# Nanobody substitutions against a Bacteroidota DUF2141 protein

The starting design is a 113-residue nanobody (VHH) that rests mainly on its CDR1 and CDR2 loops. Its target is a DUF2141 domain-containing protein from Bacteroidota, possibly shown as a single domain. All structures and binding changes here are computed predictions, not laboratory measurements.

Target sequence: MKKISFILVFLLSFGIIAHSQSITFNITGIQKAIGRIHLGFFTNEKDYKIEKPTINKYISKKDLKNGKITVRFDDIPAGTYGVCLLDDENENGKMDYSFFIPQEGFGFSNYYHKGMSKPKFDSFKFDLDSGVHKVVEIKIRYM

Starting nanobody: DVQLQASGGGSVQAGGSLRLSCVASQNILGFYFPGWYRQVPGSQRERVALIFMFWTNNAGSVEGRFTISRDNAKNSIYLQMNNLKPEDSAVYYCRAMGGGGYWGQGTQVTVSS

Modelled complex:
């Protein structure tokens, strides 16, 4: 990034900071176009255990095609992350679900297993190194 | 297997409140989707409220009236039920996915008009 005259423009534009690294999420197995996707980023096992994400991202399903959404983020600092996904189908629609309770979809970064226990952080963590473009797979599971 | 035992039911007039408690026999932190379910005799069990990580989800019929909460130190989940209606009358059960198939006896909630 050039330091000279363009640093001032970035600082005055309400803080959209582009890093040299980026993440693309390939999200698959989305069953319905209702609601939105919520990504919760954890930076360590302790925050994962207390269920306190450091970064939260919300993704519209408007670009859903064949059960898939691809999204890129350029504003994630370098570091270690584990990402949890919730398919939040109920947030944006006021439908009566008395007979058809919405199926809550969930997923974890680079991790897919149909077991009954949540994964340990080490099972779904990844590193985002400075200057790297990372591709992360999240396959949604429904119970 | 983990067993979850619901308590705190009772009889109440419409518009009233009840708080249900559920204590796990083992650590619940390792299991998916602790939550509350209810069943009227002759009907299928229906989901009432779930908690997953930092997310909660209510059934539409109880939205704005019921609140699920969790106390990890006490290995417990709770259901605060406000503005109760006669159609909320049911046996209430708690469950965590991965805790096995046993529902236990549940706790009866009866709302009279």
């Amino acid at each position: 990034m050039k330091k000279i005259s363009f640093i001032l423009v970035f600082l005055l534009s309400f803080g959209i900071i582009a890093h040299s690294q980026s993440i693309t999420f390939n999200i698959t197995g989305i069953q319905k176009a209702i609601g939105r996707i919520h990504l919760g980023f954890f930076t360590n096992e302790k925050d994962y255990k207390i269920e306190k994400p450091t970064i939260n991202k919300y993704i519209s399903k408007k670009d859903l095609k064949n059960g898939k959404i691809t999204v890129r983020f350029d504003d994630i600092p370098a570091g270690t992350y584990g990402v949890c996904l919730l398919d939040d189908e109920n947030e944006n629609g006021k439908m009566d679900y008395s007979f058809f309770i919405p199926q809550e979809g969930f997923g974890f970064s680079n991790y897919y297993h149909k077991g009954m226990s949540k994964p340990k952080f080490d099972s779904f963590k990844f590193d985002l190194d400075s200057g790297v473009h990372k591709v992360v797979e999240i396959k949604i599971r429904y119970m | 297997d983990v067993q979850l035992q619901a308590s705190g039911g009772g009889s109440v007039q419409a518009g009233g409140s009840l708080r249900l408690s559920c204590v796990a026999s083992q650590n619940i932190l390792g299991f998916y989707f602790p939550g509350w379910y209810r069943q009227v005799p002759g009907s299928q069990r229906e989901r009432v409220a779930l908690i997953f990580m930092f997310w909660t989800n209510n059934a539409g019929s109880v939205e704005g009236r019921f609140t699920i909460s969790r106390d990890n130190a006490k290995n417990s989940i709770y259901l605060q039920m406000n503005n109760l209606k006669p159609e909320d009358s049911a046996v209430y059960y708690c469950r965590a996915m991965g805790g096995g198939g046993y529902w236990g006896q549940g706790t009866q909630v009866t709302v009279s008009s």

Numbering is sequential along each chain, not by an antibody scheme. CDR1 lies against the target's Phe106, Phe108, Met143 and the Met116–Lys118 loop. CDR2 covers a strand surface bearing His38, Gly40, Phe42, Cys84 and Leu86. From the binder's framework, Arg70 forms a salt bridge with target Glu51.

## F33M/F54T/W55Y

In CDR1, Phe33 touches target Phe106 and Met143. In CDR2, Phe54 meets target His38, Gly40, Phe42 and Pro53, while Trp55 hydrogen-bonds to His38 and rests on Cys84 and Leu86.

Note on F33M/F54T/W55Y: predicted binding goes down. The candidate has no reliable placement, so its contacts cannot be read. Altering three aromatic residues together may remove too much support, but none can be singled out.

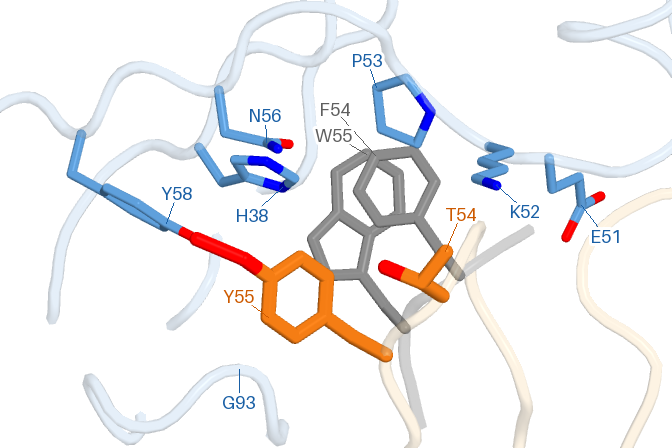
F54T and W55Y with target His38, Glu51, Pro53 and Asn56, showing old side chains in gray, new ones in orange and target residues in blue. In every panel, a dashed line is a polar contact in that particular model; the text follows the consensus of the predictions, so the two can differ.

## Y32D

Tyr32 in CDR1 lies among target Phe106, Phe108, Met116, Ser117, Lys118 and Met143, and hydrogen-bonds to the Ser117 backbone.

Curator note — with Y32D in place, the binder is predicted to bind worse. Its position on the target is uncertain. A short, charged aspartate is probably a poor match for this largely hydrophobic patch.

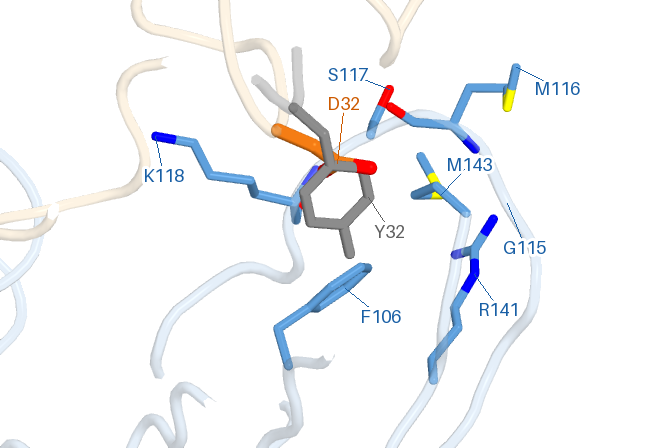
Y32D laid onto the earlier design's pose, with target Phe106, Met116, Lys118 and Met143.

## F54G/N57S

Both positions are in CDR2. Phe54 covers the target surface around Phe42 and Pro53, and Asn57 hydrogen-bonds to target Glu104.

Predicted binding places F54G/N57S above the starting design, and it becomes the best design so far. The pose shifts: the Gly54 backbone hydrogen-bonds to target Glu51, and Ser57 to Asp88. The binder's Arg47 gains contact with target Asn90 and Glu104, and its Leu50 with Glu104. Smaller side chains may let the loop settle differently, though the two effects cannot be separated.

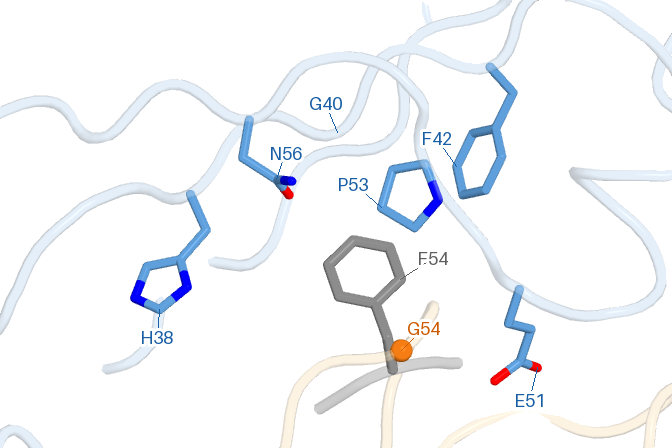
F54G with target His38, Phe42, Glu51 and Pro53.

## Y32E

In the shifted pose, Tyr32 still touches target Phe106, Met143 and the Met116–Lys118 loop.

Note on Y32E: predicted binding falls. Glu32 finds no lasting partner. The binder's Phe33 loses target Leu86 and Glu104, although its Phe52 gains Cys84. Like aspartate, glutamate seems unsuited to this patch, even with target Lys118 nearby.

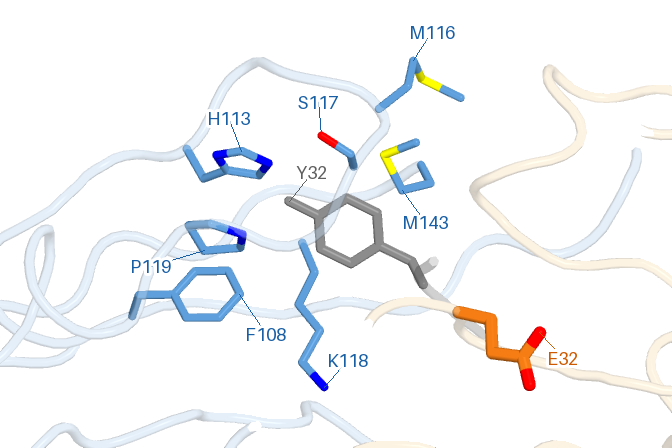
Y32E with target Phe108, Met116, Lys118 and Met143.

## Y32T/F52Q/W55V

Tyr32 holds the same patch. In CDR2, Phe52 rests on target Leu86 and Phe106, while Trp55 covers His38, Leu39, Gly40 and Leu86 and hydrogen-bonds to Asn56.

Curator note — with Y32T/F52Q/W55V, the binder is expected to bind less well. No dependable pose emerges. Lost hydrophobic coverage across both loops is a plausible cause, with no one substitution isolated.

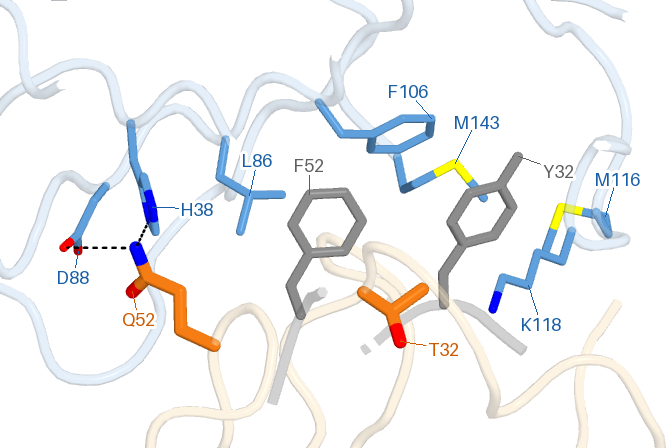
Y32T and F52Q with target Leu86, Phe106, Met116 and Met143.

## W55L

This candidate changes only Trp55, the CDR2 residue spanning target His38–Gly40, Asn56 and Leu86.

The prediction places W55L above the best design so far, and it is carried forward. Leu55 keeps target His38, Gly40 and Leu86 as the pose shifts again. The binder's Leu50 reaches target Leu86, its Phe31 reaches Met116, and its Tyr32 hydrogen-bonds to the Met116 backbone. A compact hydrophobic side chain probably fits these strands well enough to outweigh the lost bond to Asn56.

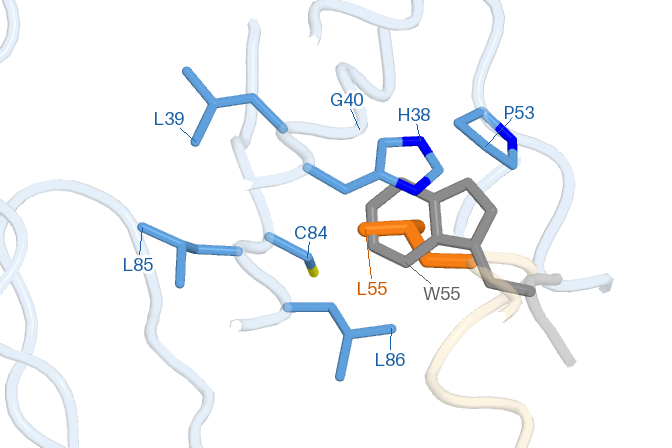
W55L with target His38, Gly40, Cys84 and Leu86.

## L55Y/M97R

Leu55 sits on target His38, Gly40 and Leu86. Met97 in CDR3 touches target Glu104 and Met143.

Note on L55Y/M97R: modelled binding drops. Tyr55 hydrogen-bonds to target Arg36 and Asp88 and rests on His38, Tyr58 and Leu86, but Arg97 only grazes Met143. The binder's Arg47 gains a salt bridge to target Asp88, while its Tyr32 loses the bond to Met116 and its Leu50 leaves Leu86. The added polar contacts apparently do not compensate, and either substitution could be responsible.

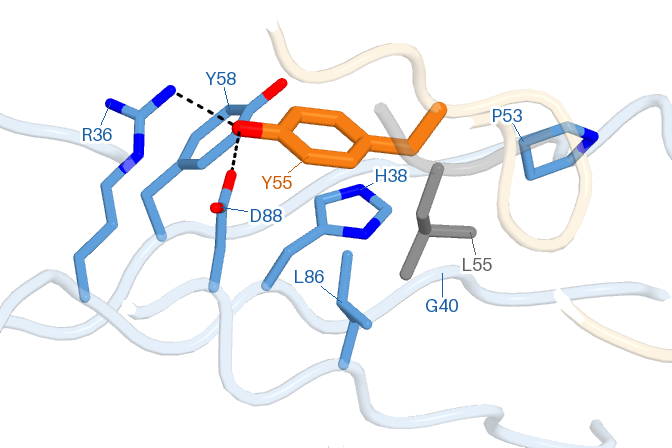
L55Y with target Arg36, His38, Tyr58, Leu86 and Asp88.

## G30N/Y32L/M97V

In CDR1, Gly30 brushes target Glu51, and Tyr32 now touches only Met116, with a hydrogen bond to its backbone. Met97 meets target Glu104 and Met143.

Curator note — with G30N/Y32L/M97V, the binder is predicted to bind about the same, and the candidate is not kept. Asn30 has no stable contact, Leu32 touches target Lys118, and Val97 just reaches Met143. The binder's Leu29 gains target Glu51, while its Phe31 loses Phe106, Phe108 and His113. The contacts do not explain why these losses cost so little.

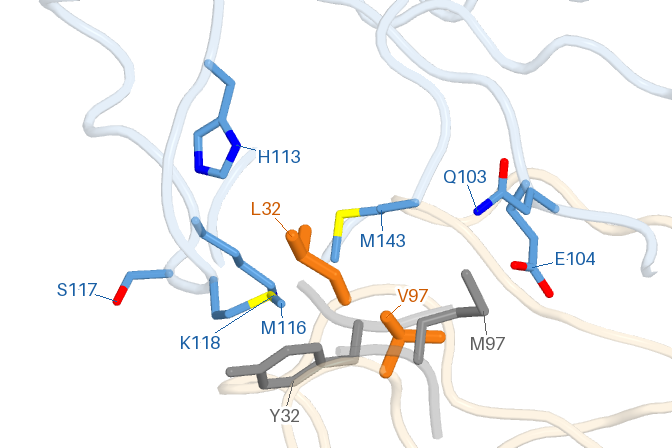
Y32L and M97V with target Glu104, Met116, Lys118 and Met143.

## L29E

Leu29 in CDR1 has no consistent target contact in the best design so far.

Predicted binding puts L29E level with that design, which stays. Glu29 makes only glancing contact with target Lys118. The binder's Trp103 gains target Tyr97, and its Tyr32 loses the bond to Met116. Position 29 seems too peripheral here for a charge to matter.

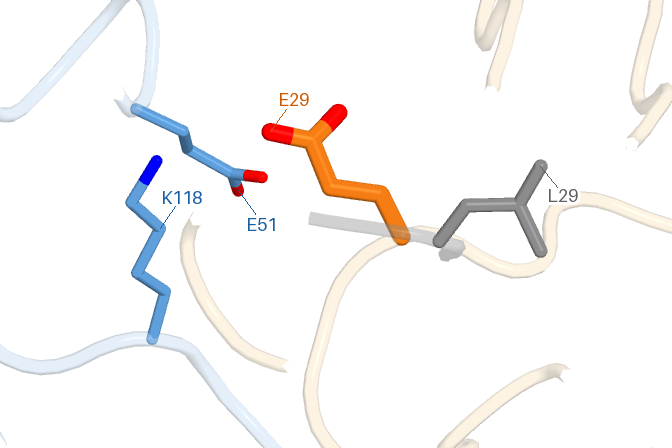
L29E with target Glu51 and Lys118.

## F33Y

Phe33 in CDR1 lies against target Leu86, Glu104 and Phe106.

Note on F33Y: predicted binding goes down. Tyr33 hydrogen-bonds to the backbone of target Glu104 and touches Phe106 and Met143, but no longer Leu86. The binder's Tyr32 also loses its bond to target Met116. Accommodating the hydroxyl may move the ring and its loop out of a better fit.

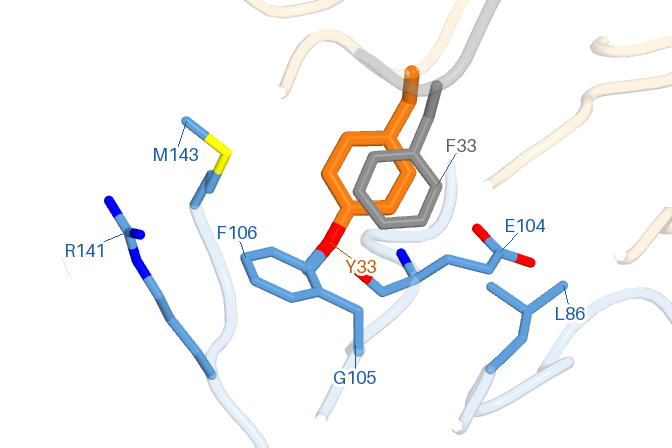
F33Y with target Leu86, Glu104, Phe106 and Met143.

## Y32L

This time Tyr32 is replaced alone. Its only target partner is Met116, through packing and a bond to the backbone.

Curator note — with Y32L, predicted binding is about unchanged, so tyrosine stays. Leu32 makes no persistent contact, which suggests that the tyrosine's hold on Met116 contributes little in this pose.

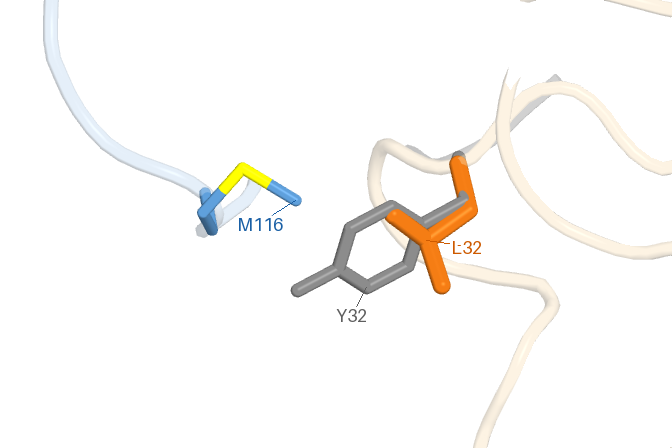
Y32L with target Met116.

## P34M/M53A/G98H

Pro34 in CDR1 has no regular target contact. Met53 in CDR2 touches target Tyr48, Glu51, Cys84 and Lys118, and Gly98 in CDR3 skims Met143.

The prediction places P34M/M53A/G98H above the best design so far, and all three are carried forward. Met34 stays off the target, Ala53 sits on target Phe42 and Cys84, and His98 hydrogen-bonds to Ser117. The backbones of binder residues 29–31 now bond to target Lys118, while the binder's Phe31 leaves Phe106, Phe108 and His113. Shortening residue 53 may free Lys118 to meet CDR1, and losing proline may reshape that loop, but the credit cannot be divided.

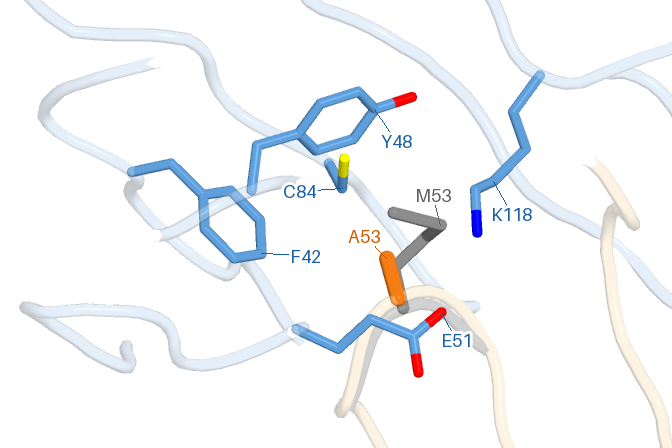
M53A with target Phe42, Tyr48, Glu51, Cys84 and Lys118.

## L29E/M97V

Leu29 now touches target Lys49, and its backbone bonds to Lys118. Met97 rests on target Met143.

Note on L29E/M97V: predicted binding stays put, and neither substitution is kept. Glu29 retains the backbone bond and forms a salt bridge with Lys49, while Val97 still meets Met143. The bridge may only repay the cost of taking its charges out of water.

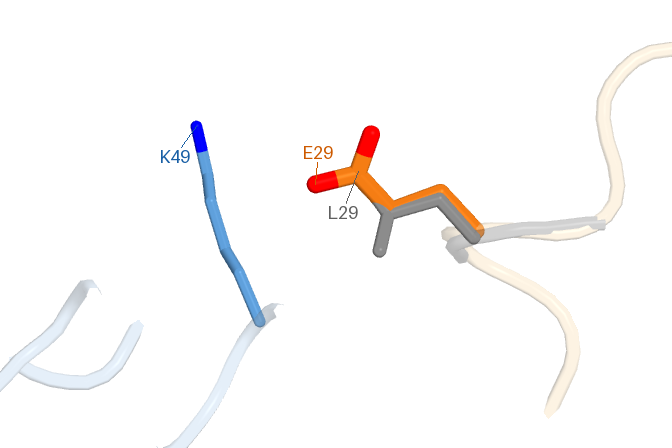
L29E with target Lys49.

## G99L

Gly99 in CDR3 makes a backbone-to-backbone hydrogen bond with target Met116.

Curator note — with G99L, the binder is predicted to bind worse. Leu99 presses against Met116 in place of that bond. The binder's Tyr32, Tyr37 and Arg47 lose contacts with target Gly115, Pro102 and Glu89 respectively, although its Phe33 gains Leu86 and its Gly54 bonds to Glu51. Glycine probably permits a close backbone approach that leucine obstructs.

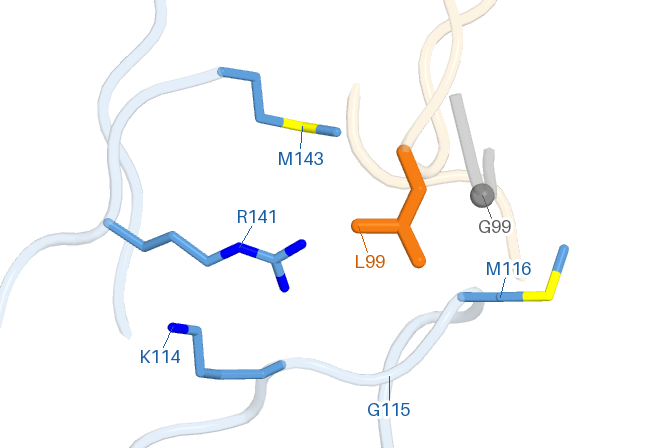
G99L with target Gly115, Met116 and Met143.

## Y32L with Met34, Ala53 and His98 present

Tyr32 is now surrounded by target Phe106, Phe108, His113, Gly115–Lys118 and Met143. It hydrogen-bonds to His113, Arg141 and the backbones of Gly115 and Ser117.

Predicted binding places Y32L above the best design so far, and it is kept. Leu32 nests against target Phe106, Phe108, Met116 and Ser117. The binder's Leu29 gains target Ile50, its Phe33 gains Met143, and its Ala53 backbone bonds to Glu51. Its Phe31 loses the bond to Lys118, and its His98 packs less against Ser117.

Leucine may fill the hydrophobic patch with less crowding than tyrosine. Its earlier neutral result came in a pose where residue 32 had little contact, so the benefit appears to depend on the surrounding design.

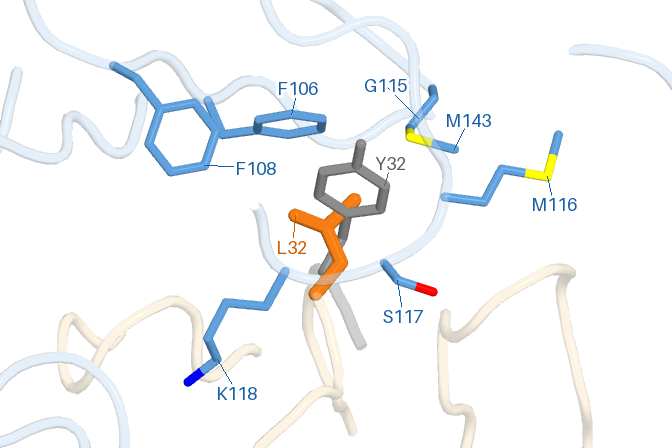
Y32L with target Phe106, Phe108, Met116 and Ser117.

## S57M/H98M

Ser57 in CDR2 hydrogen-bonds to target Asp88. His98 in CDR3 bonds to target Ser117 and, backbone to backbone, to Met116.

Note on S57M/H98M: predicted binding falls sharply. Met57 lies on target Leu86 and Asp88, and Met98 hardly reaches Met116. The hydrogen bonds at both positions disappear, as do the contacts of binder Leu29, Phe33 and Ala53 with target Lys49, Met143 and Glu51 respectively. Removing polar anchors from two loops probably loosens the interface, though each one's share is unknown.

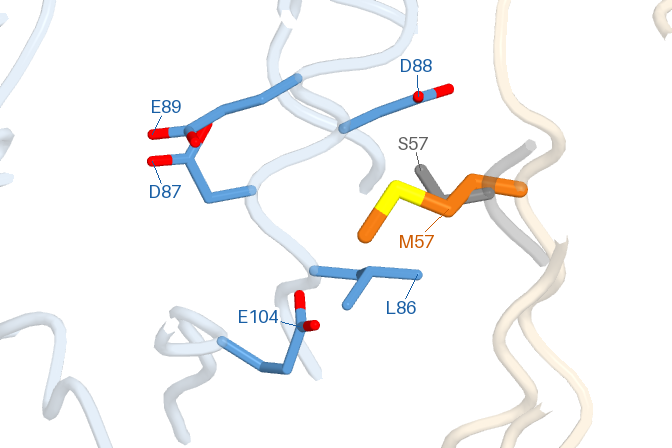
S57M with target Leu86, Asp88 and Glu104.

## Final design

The best design overall carries Y32L/P34M/M53A/F54G/W55L/N57S/G98H. It is predicted to bind far better than the start, with a confidently modelled interface.

Final nanobody: DVQLQASGGGSVQAGGSLRLSCVASQNILGFLFMGWYRQVPGSQRERVALIFAGLTSNAGSVEGRFTISRDNAKNSIYLQMNNLKPEDSAVYYCRAMHGGGYWGQGTQVTVSS

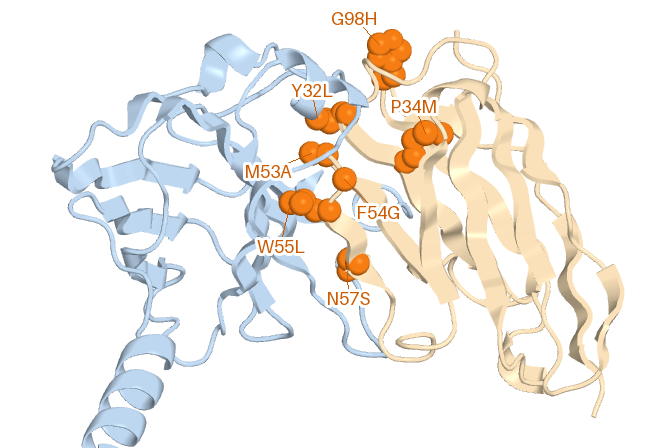
The final complex, with the target in pale blue, the binder in pale orange and side chains that differ from the start as orange spheres.

## What the predictions favor

The predictions favor a hydrophobic center made of moderately sized side chains and selected aromatic rings. Binder Leu32 and Phe33 cover the target patch of Phe106, Phe108, Met116 and Met143. Binder Phe52 and Leu55 cover the strands around target Cys84 and Leu86. Small residues at binder positions 53 and 54, each introduced alongside other substitutions, offer their backbones to target Glu51.

Polar contacts surround this center. Binder Ser57 bonds to target Asp88, binder His98 and Gly99 hold Met116 and Ser117, and the CDR1 backbone holds Lys118. Framework Arg47 and Arg70 pair with target Glu104 and Glu51. Binder positions 29 and 97 appear more tolerant, accepting glutamate and valine respectively.

The predictions argue against an acidic residue at binder position 32, tyrosine at 33, leucine at 99, and methionines at 57 and 98 together. They also disfavor both candidates that replace three aromatic residues at once. An extra hydrogen bond or salt bridge does not by itself improve predicted binding, and a substitution that is neutral in one pose can be worth retesting in another.